The surface this nanobody covers on bacterial taurine–pyruvate aminotransferase is built mainly from a helix and a neighbouring strand, with other helices and loops at its edges. It mixes charged side chains with greasy patches and exposed backbone.

Target sequence: MACAVALANIQIIQSQNLVGHVHDDVGPYLAEAYALLGEHPLVGAAETCGLMGALLLVQDKAKLTPFDAAVGIGMVCRGHCFANGLIMRAVGNRMIIAPPLVITRRQIDEMVALIRRCLDLTLADVRRNGWDR

Starting nanobody: QVQLQESGGGLVQAGGSLRLSCAASGNTSSISTMGWYRQAPGKEREFVAGINRIRLTMYADSVKGRFTISRDNAKNTVYLQMNSLKPEDTAVYYCAVRVLSGRPVYYGFAYWGQGTQVTVSS

Computed backbone of the complex, before any changes:
Amino acid sequence: MACAVALANIQIIQSQNLVGHVHDDVGPYLAEAYALLGEHPLVGAAETCGLMGALLLVQDKAKLTPFDAAVGIGMVCRGHCFANGLIMRAVGNRMIIAPPLVITRRQIDEMVALIRRCLDLTLADVRRNGWDR
Amino acid sequence: QVQLQESGGGLVQAGGSLRLSCAASGNTSSISTMGWYRQAPGKEREFVAGINRIRLTMYADSVKGRFTISRDNAKNTVYLQMNSLKPEDTAVYYCAVRVLSGRPVYYGFAYWGQGTQVTVSS
Repeated sequence: MACAVALANIQIIQSQNLVGHVHDDVGPYLAEAYALLGEHPLVGAAETCGLMGALLLVQDKAKLTPFDAAVGIGMVCRGHCFANGLIMRAVGNRMIIAPPLVITRRQIDEMVALIRRCLDLTLADVRRNGWDR
Repeated sequence: QVQLQESGGGLVQAGGSLRLSCAASGNTSSISTMGWYRQAPGKEREFVAGINRIRLTMYADSVKGRFTISRDNAKNTVYLQMNSLKPEDTAVYYCAVRVLSGRPVYYGFAYWGQGTQVTVSS
């Protein structure tokens, strides 16, 4: 079962030129969109590799001060993402998002808008609860 | 090295408009995000607006709908059109650029202008 599914996935990747699609089109597009997310007050770093993206959430952006682990800032942000239809993995203070290989530029725009909204909601929680101190 | 030259600041009455410009020179081929920050007296520097090479934009909520950021990639110049100005917009406005370094790491590679004063009188 697993080997047959893996072969089918490889064949789809090759037949639809998904490596070229990611390398030459949507990967660079996502990287530029993630660079812009790095301007958000909560974001200390934004990194991409292909379509995998990570945002590091920080208490103080100028000093790169991490949030106290007891805050669970990644899980707070994940809760907002889940409520707004964006599935992501929180690993400590990092948000990890891996969209499908077939994602389009328009879908990246929509995803980035949702990420921005979830960051804004998370920032509001941070300020309300005094977690930025 | 990237050098930034801001212009367009000044004194304006509330409800008025200003347009800020920031031209980048030097090693500009690696520039990704260009943007504006501001710092009012006694406050911390805050993000105002940003634009990347493919012209996706981001705005602080306090300026959304009133400010418009744009960019001329051929001139390596970013513009901030500020309309419906309020006394709360009074600040030193800083141009900032971020460069690509193989991975998007933003704070180790940002370059800043010296700032231009914007004063909005009531």

Numbering runs sequentially along each chain, not by an antibody scheme. Every edit is in the nanobody, whose binding loops are CDR1, CDR2 and CDR3, and each variant is compared with the template, the best design so far. All structures and outcomes here come from computer prediction, with nothing measured at the bench.

Q: What does N52V do in CDR2?

A: Computed binding stays about level, and the template is unchanged. N52 rests against target E32 and hydrogen bonds to its backbone. Valine gives up that bond but touches both E32 and L36 on the target, so a polar contact may be traded for a greasy one of similar worth.

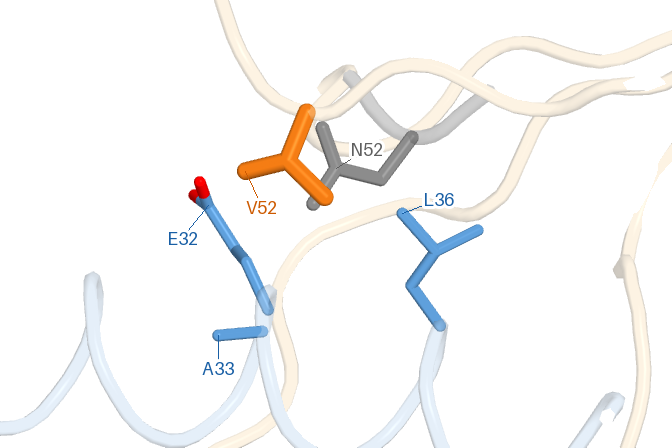
N52V beside target E32, A33 and L36, with the old side chain in gray, the new one in orange and target residues in blue. Here and below, any dashes link polar atoms that lie close in one sampled model; some don't hold up in repeat predictions, and the text doesn't count them.

Q: How about I54M, in the same loop?

A: The modelled interaction gets much stronger, and this variant becomes the template. Methionine lies against target Y29 and E32, as isoleucine does. Nearby, binder T33 gains contact with target A35 and L36 and a hydrogen bond to E39. The flexible, unbranched side chain may let the loops settle better on the helix.

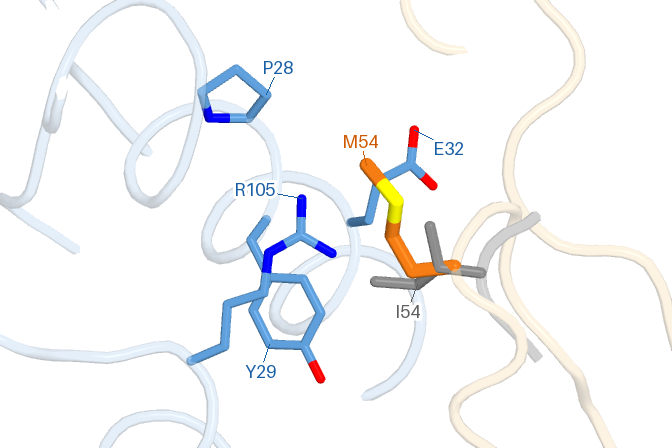
I54M with target P28, Y29, E32 and R105.

Q: What if N52I is paired with V105S in CDR3?

A: Computed binding goes down sharply. In the template, N52 bonds to the backbone of target E32, while V105 only grazes target A46. The variant cannot be placed reliably on the target, so there are no new contacts to read, and neither edit can be singled out.

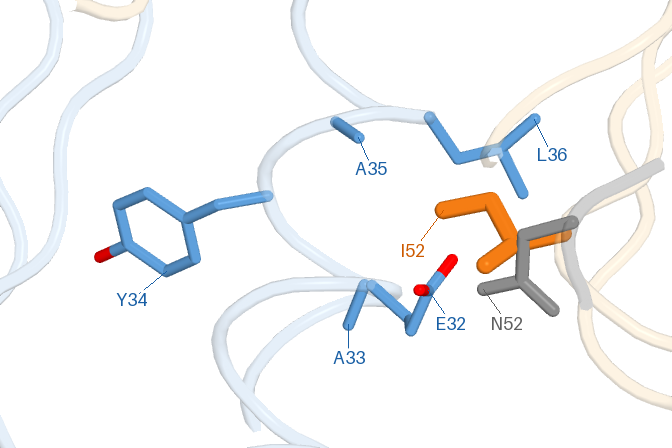
N52I overlaid on the template's pose, near target E32, A35 and L36.

Q: What comes of M58E in CDR2 with P104V in CDR3?

A: The pair is predicted to strengthen binding greatly, and both edits join the template. M58 lies against target L36, L37 and R116, whereas glutamate keeps only R116 and forms a salt bridge with its positive charge. V104 rests on target E47, where the template's proline has no steady contact. Binder M54 also reaches target P28, and binder R103 reaches target C49, though a few other contacts disappear. Either edit, or both, could account for the gain.

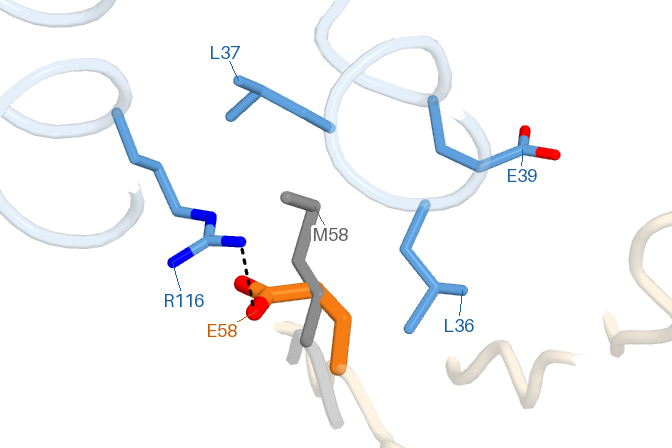
M58E with target L36, L37, E39 and R116.

Q: How does S32N fare in CDR1?

A: The modelled interaction gets much weaker. S32 merely brushes target A35, yet with asparagine there is no dependable model of the complex. The larger side chain may not fit, but the contacts do not explain a loss this large.

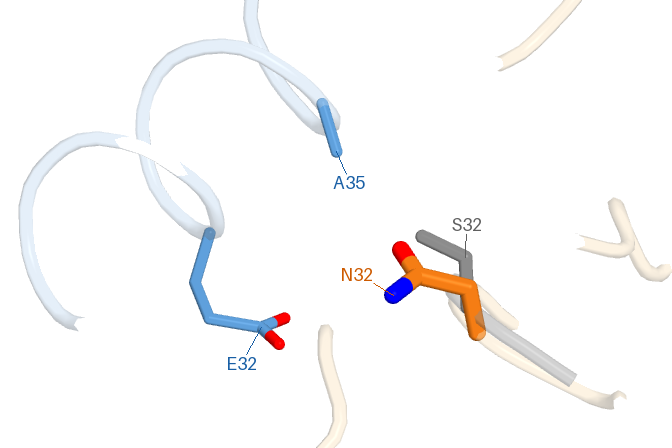
S32N beside target E32 and A35.

Q: And Y106M in CDR3?

A: This edit is predicted to weaken binding severely. Y106 sits against A45 on the target strand, and with methionine the nanobody's placement becomes uncertain. The flat ring may provide packing or loop support that a flexible chain cannot.

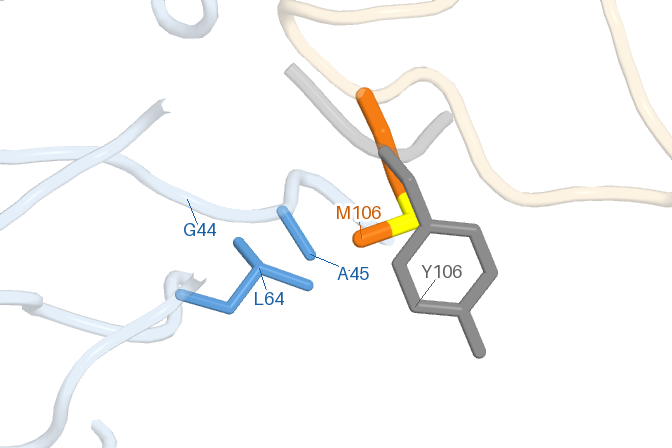
Y106M with target G44, A45 and L64.

Q: What happens with T33L in CDR1 and L56Y in CDR2?

A: Computed binding goes a long way down. T33 touches target A35 and L36 and hydrogen bonds to E39, while binder L56 lies on target Y29 and A33. Leucine cannot make threonine's side-chain bond, and tyrosine adds bulk against the helix. Either could hurt, but the variant yields no trustworthy arrangement to check.

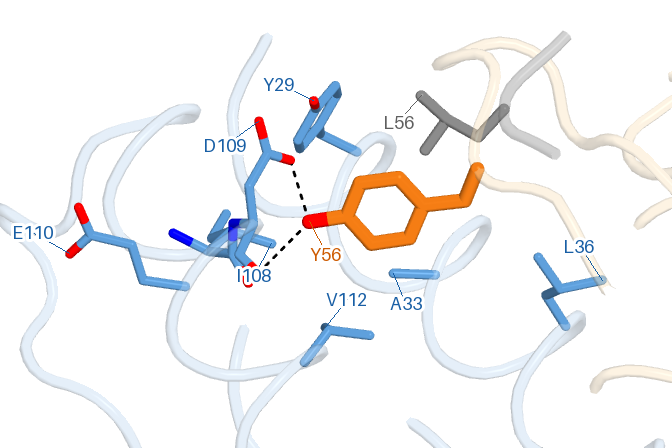
L56Y with target residues including Y29, A33, L36 and V112.

Q: What about the CDR3 neighbours Y106W and Y107P?

A: The modelled interaction becomes far weaker, with no clear docking position. Beyond Y106's contact with target A45, much is at stake: Y107 spans helix and strand, touching target G38, E39, V43 through A46 and K61, and bonding to the backbones of A35 and G44. Proline lacks both the aromatic ring and a backbone NH. That makes it a plausible culprit, although the tryptophan is not tested separately.

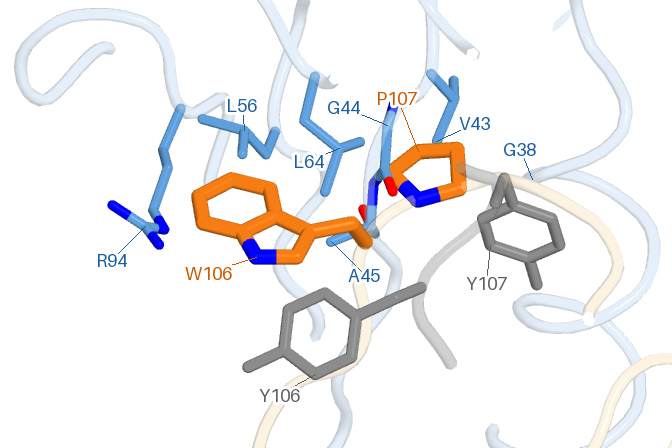
Y106W and Y107P overlaid on the template's pose, near target G38, V43, G44 and A45.

Q: What is the effect of V105R in CDR3?

A: It is predicted to weaken binding greatly. V105 makes a backbone-to-backbone hydrogen bond with target A46, and the arginine variant has no reliable placement. Arginine could make the same bond in principle, so its length or charge may disturb how the loop meets the strand.

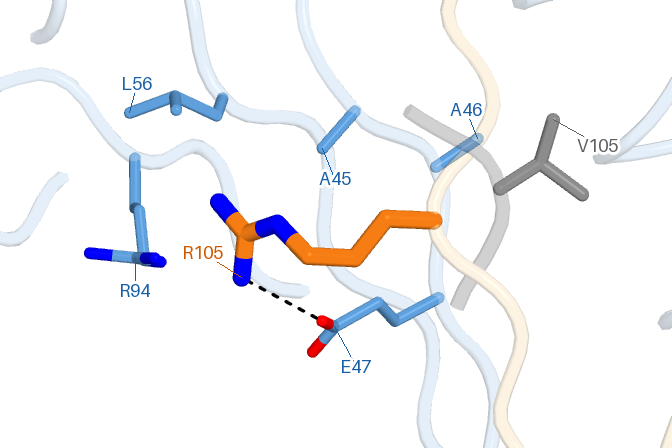
V105R with target A45, A46, E47 and R94.

Q: Where do L56A in CDR2 and G108S in CDR3 lead?

A: Computed binding drops steeply. Alanine loses leucine's contacts with target Y29 and A33 and only skims L36. Serine sits more closely against target A62 and L64 than glycine does, and binder R103 gains a backbone bond to target T48. These additions may fail to repay the lost hydrophobic packing, or the loop may need glycine's flexibility.

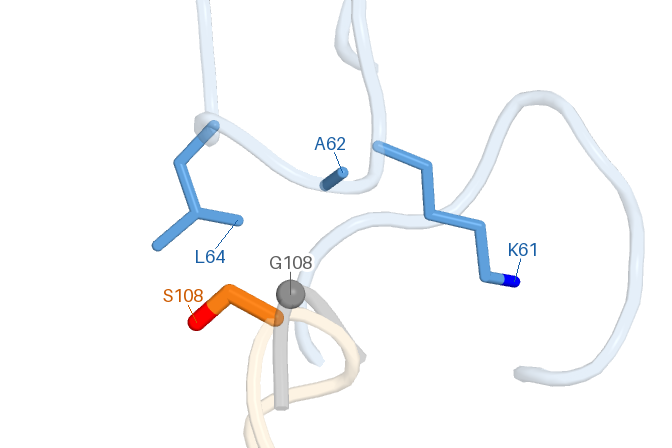
G108S beside target K61, A62 and L64.

Q: How do L56I and Y107Q perform together?

A: The modelled interaction gets much weaker. Isoleucine keeps target Y29 and exchanges A33 for L36. Glutamine loses the tyrosine's broad packing and hydrogen bonds, hardly reaching target G44 and A45. The lost ring looks the likelier cause, though this variant cannot separate the two edits.

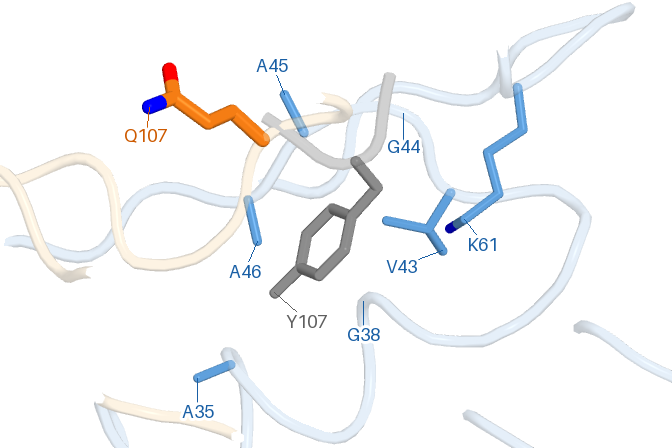
Y107Q with target A35, G38, V43 through A46 and K61.

Q: What follows from N52Y in CDR2 plus R98D in CDR3?

A: Computed binding falls heavily, and the complex has no convincing geometry. In the template, N52 sits against target E32 and L36, and R98 forms a salt bridge with target E39. Aspartate would offer that glutamate a like charge, while tyrosine may crowd the helix.

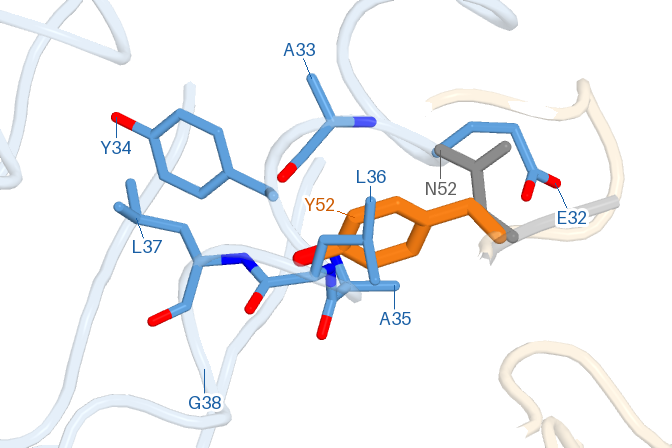
N52Y overlaid on the template's pose, along target E32 through G38.

Q: What about T33W in CDR1 with R53V in CDR2?

A: Together they are predicted to weaken binding by a wide margin, leaving the nanobody's position unresolved. T33 hydrogen bonds to target E39, and R53 forms a salt bridge with target E32. Valine removes that charge pairing, and tryptophan may be too large for threonine's place beside target A35 and L36.

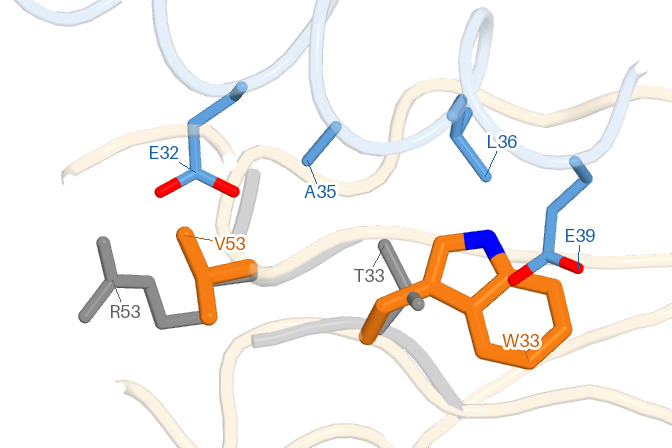
T33W and R53V overlaid on the template's pose, with target E32, A35, L36 and E39.

Q: What does N52V do alongside Y59D, also in CDR2?

A: Computed binding goes up, and both edits enter the template. Valine keeps asparagine's contacts with target E32 and L36 but loses its hydrogen bond. Target E32 gains a bond from the backbone of binder M54 and a contact with binder L56, while losing its salt bridge to binder R53. Neither tyrosine nor aspartate at 59 touches the target steadily. N52V alone makes little difference on an earlier template, so the gain could reflect Y59D, the changed surroundings or the combination.

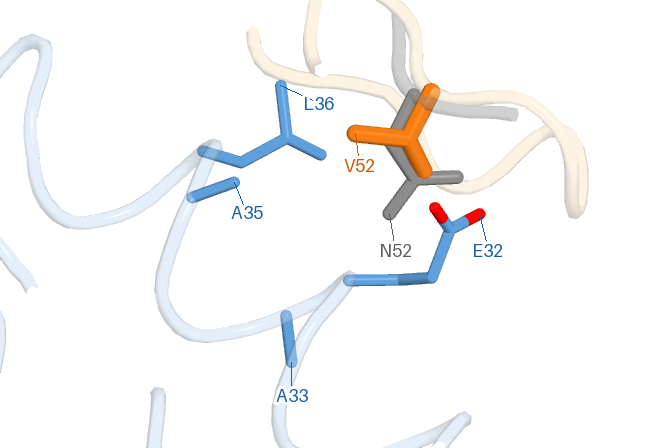
N52V with target E32, A33, A35 and L36.

Q: How does CDR2 respond to I51Y and V52L?

A: The modelled interaction gets far weaker. V52 fits against target E32 and L36, while I51 makes only glancing contact with L36. Both replacements are larger and could distort the loop, but without a credible model of the variant this remains a guess.

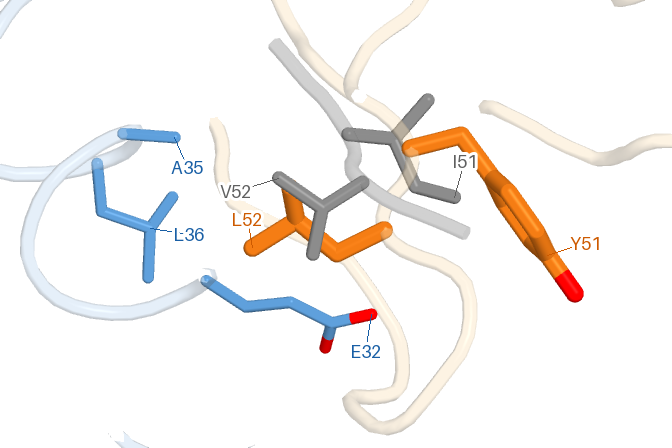
I51Y and V52L near target E32, A35 and L36.

Q: What if S32N is combined with R98G?

A: This variant is predicted to weaken binding sharply, and it finds no well-defined position. S32 lightly touches target E32 and A35, and glycine removes R98's bridge to target E39. S32N is damaging alone on an earlier template, so the loss cannot simply be assigned to R98G.

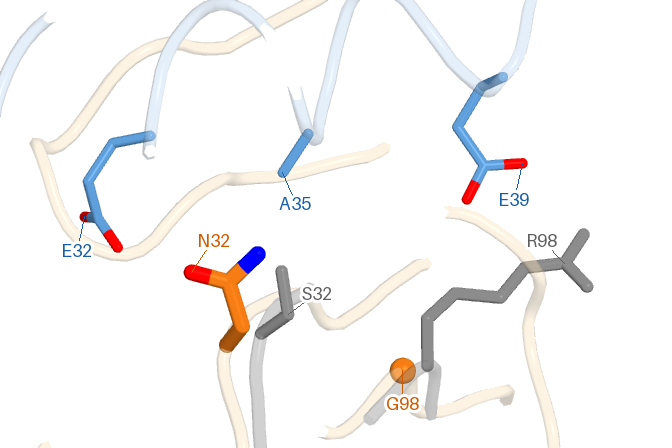
S32N and R98G overlaid on the template's pose, with target E32, A35 and E39.

Q: And R98H on its own?

A: Computed binding goes down by a large amount. Arginine's salt bridge to target E39 gives way to a faint touch from histidine, and binder Y107 also loses contact with E39. Histidine is shorter and mostly uncharged at neutral pH, which suggests that this position needs reach and positive charge.

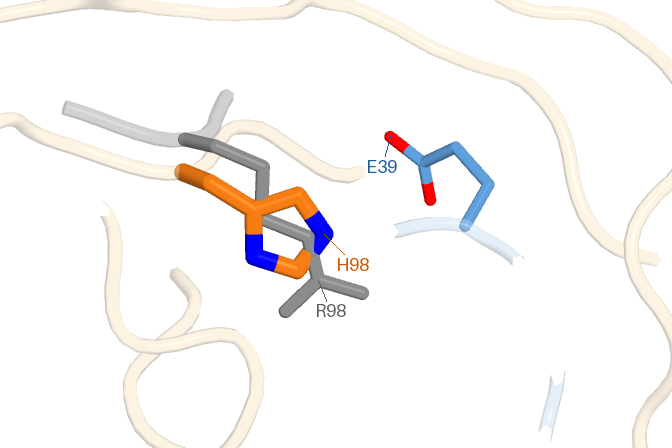
R98H beside target E39.

The best design overall carries N52V, I54M, M58E, Y59D and P104V. Its interface is confidently modelled, and its predicted binding is much stronger than that of the starting nanobody.

Final nanobody: QVQLQESGGGLVQAGGSLRLSCAASGNTSSISTMGWYRQAPGKEREFVAGIVRMRLTEDADSVKGRFTISRDNAKNTVYLQMNSLKPEDTAVYYCAVRVLSGRVVYYGFAYWGQGTQVTVSS

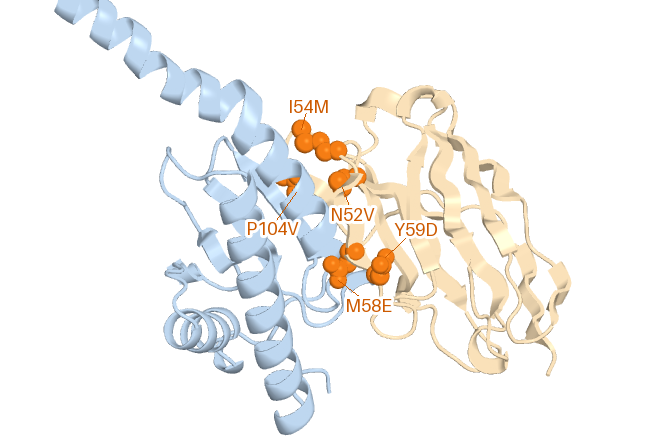
The whole final complex, with the target in pale blue, the nanobody in pale orange and side chains that differ from the start as orange spheres.

Along the target helix, the predictions favor hydrophobic side chains of moderate size. Methionine at binder 54, over target P28, Y29 and E32, has the clearest support, and it is accompanied by leucine at 56 and a compact valine at 52. They also favor complementary charges, with binder R98 facing target E39 and, on the evidence of a paired edit, binder E58 facing target R116. The nanobody's framework residues Y37 and F47 meet target E39 too, although neither is varied.

Along the target strand, the favored CDR3 keeps V104 against target E47, V105 backbone-bonded to target A46, and tyrosines at 106 and 107, the latter linking strand and helix. The predictions argue against asparagine at binder 32, histidine at 98, arginine at 105 and methionine at 106. With less certainty, because those edits come in pairs, they also discourage adding bulk at 33, 51 or 52, replacing the leucine at 56, or giving up the ring at 107.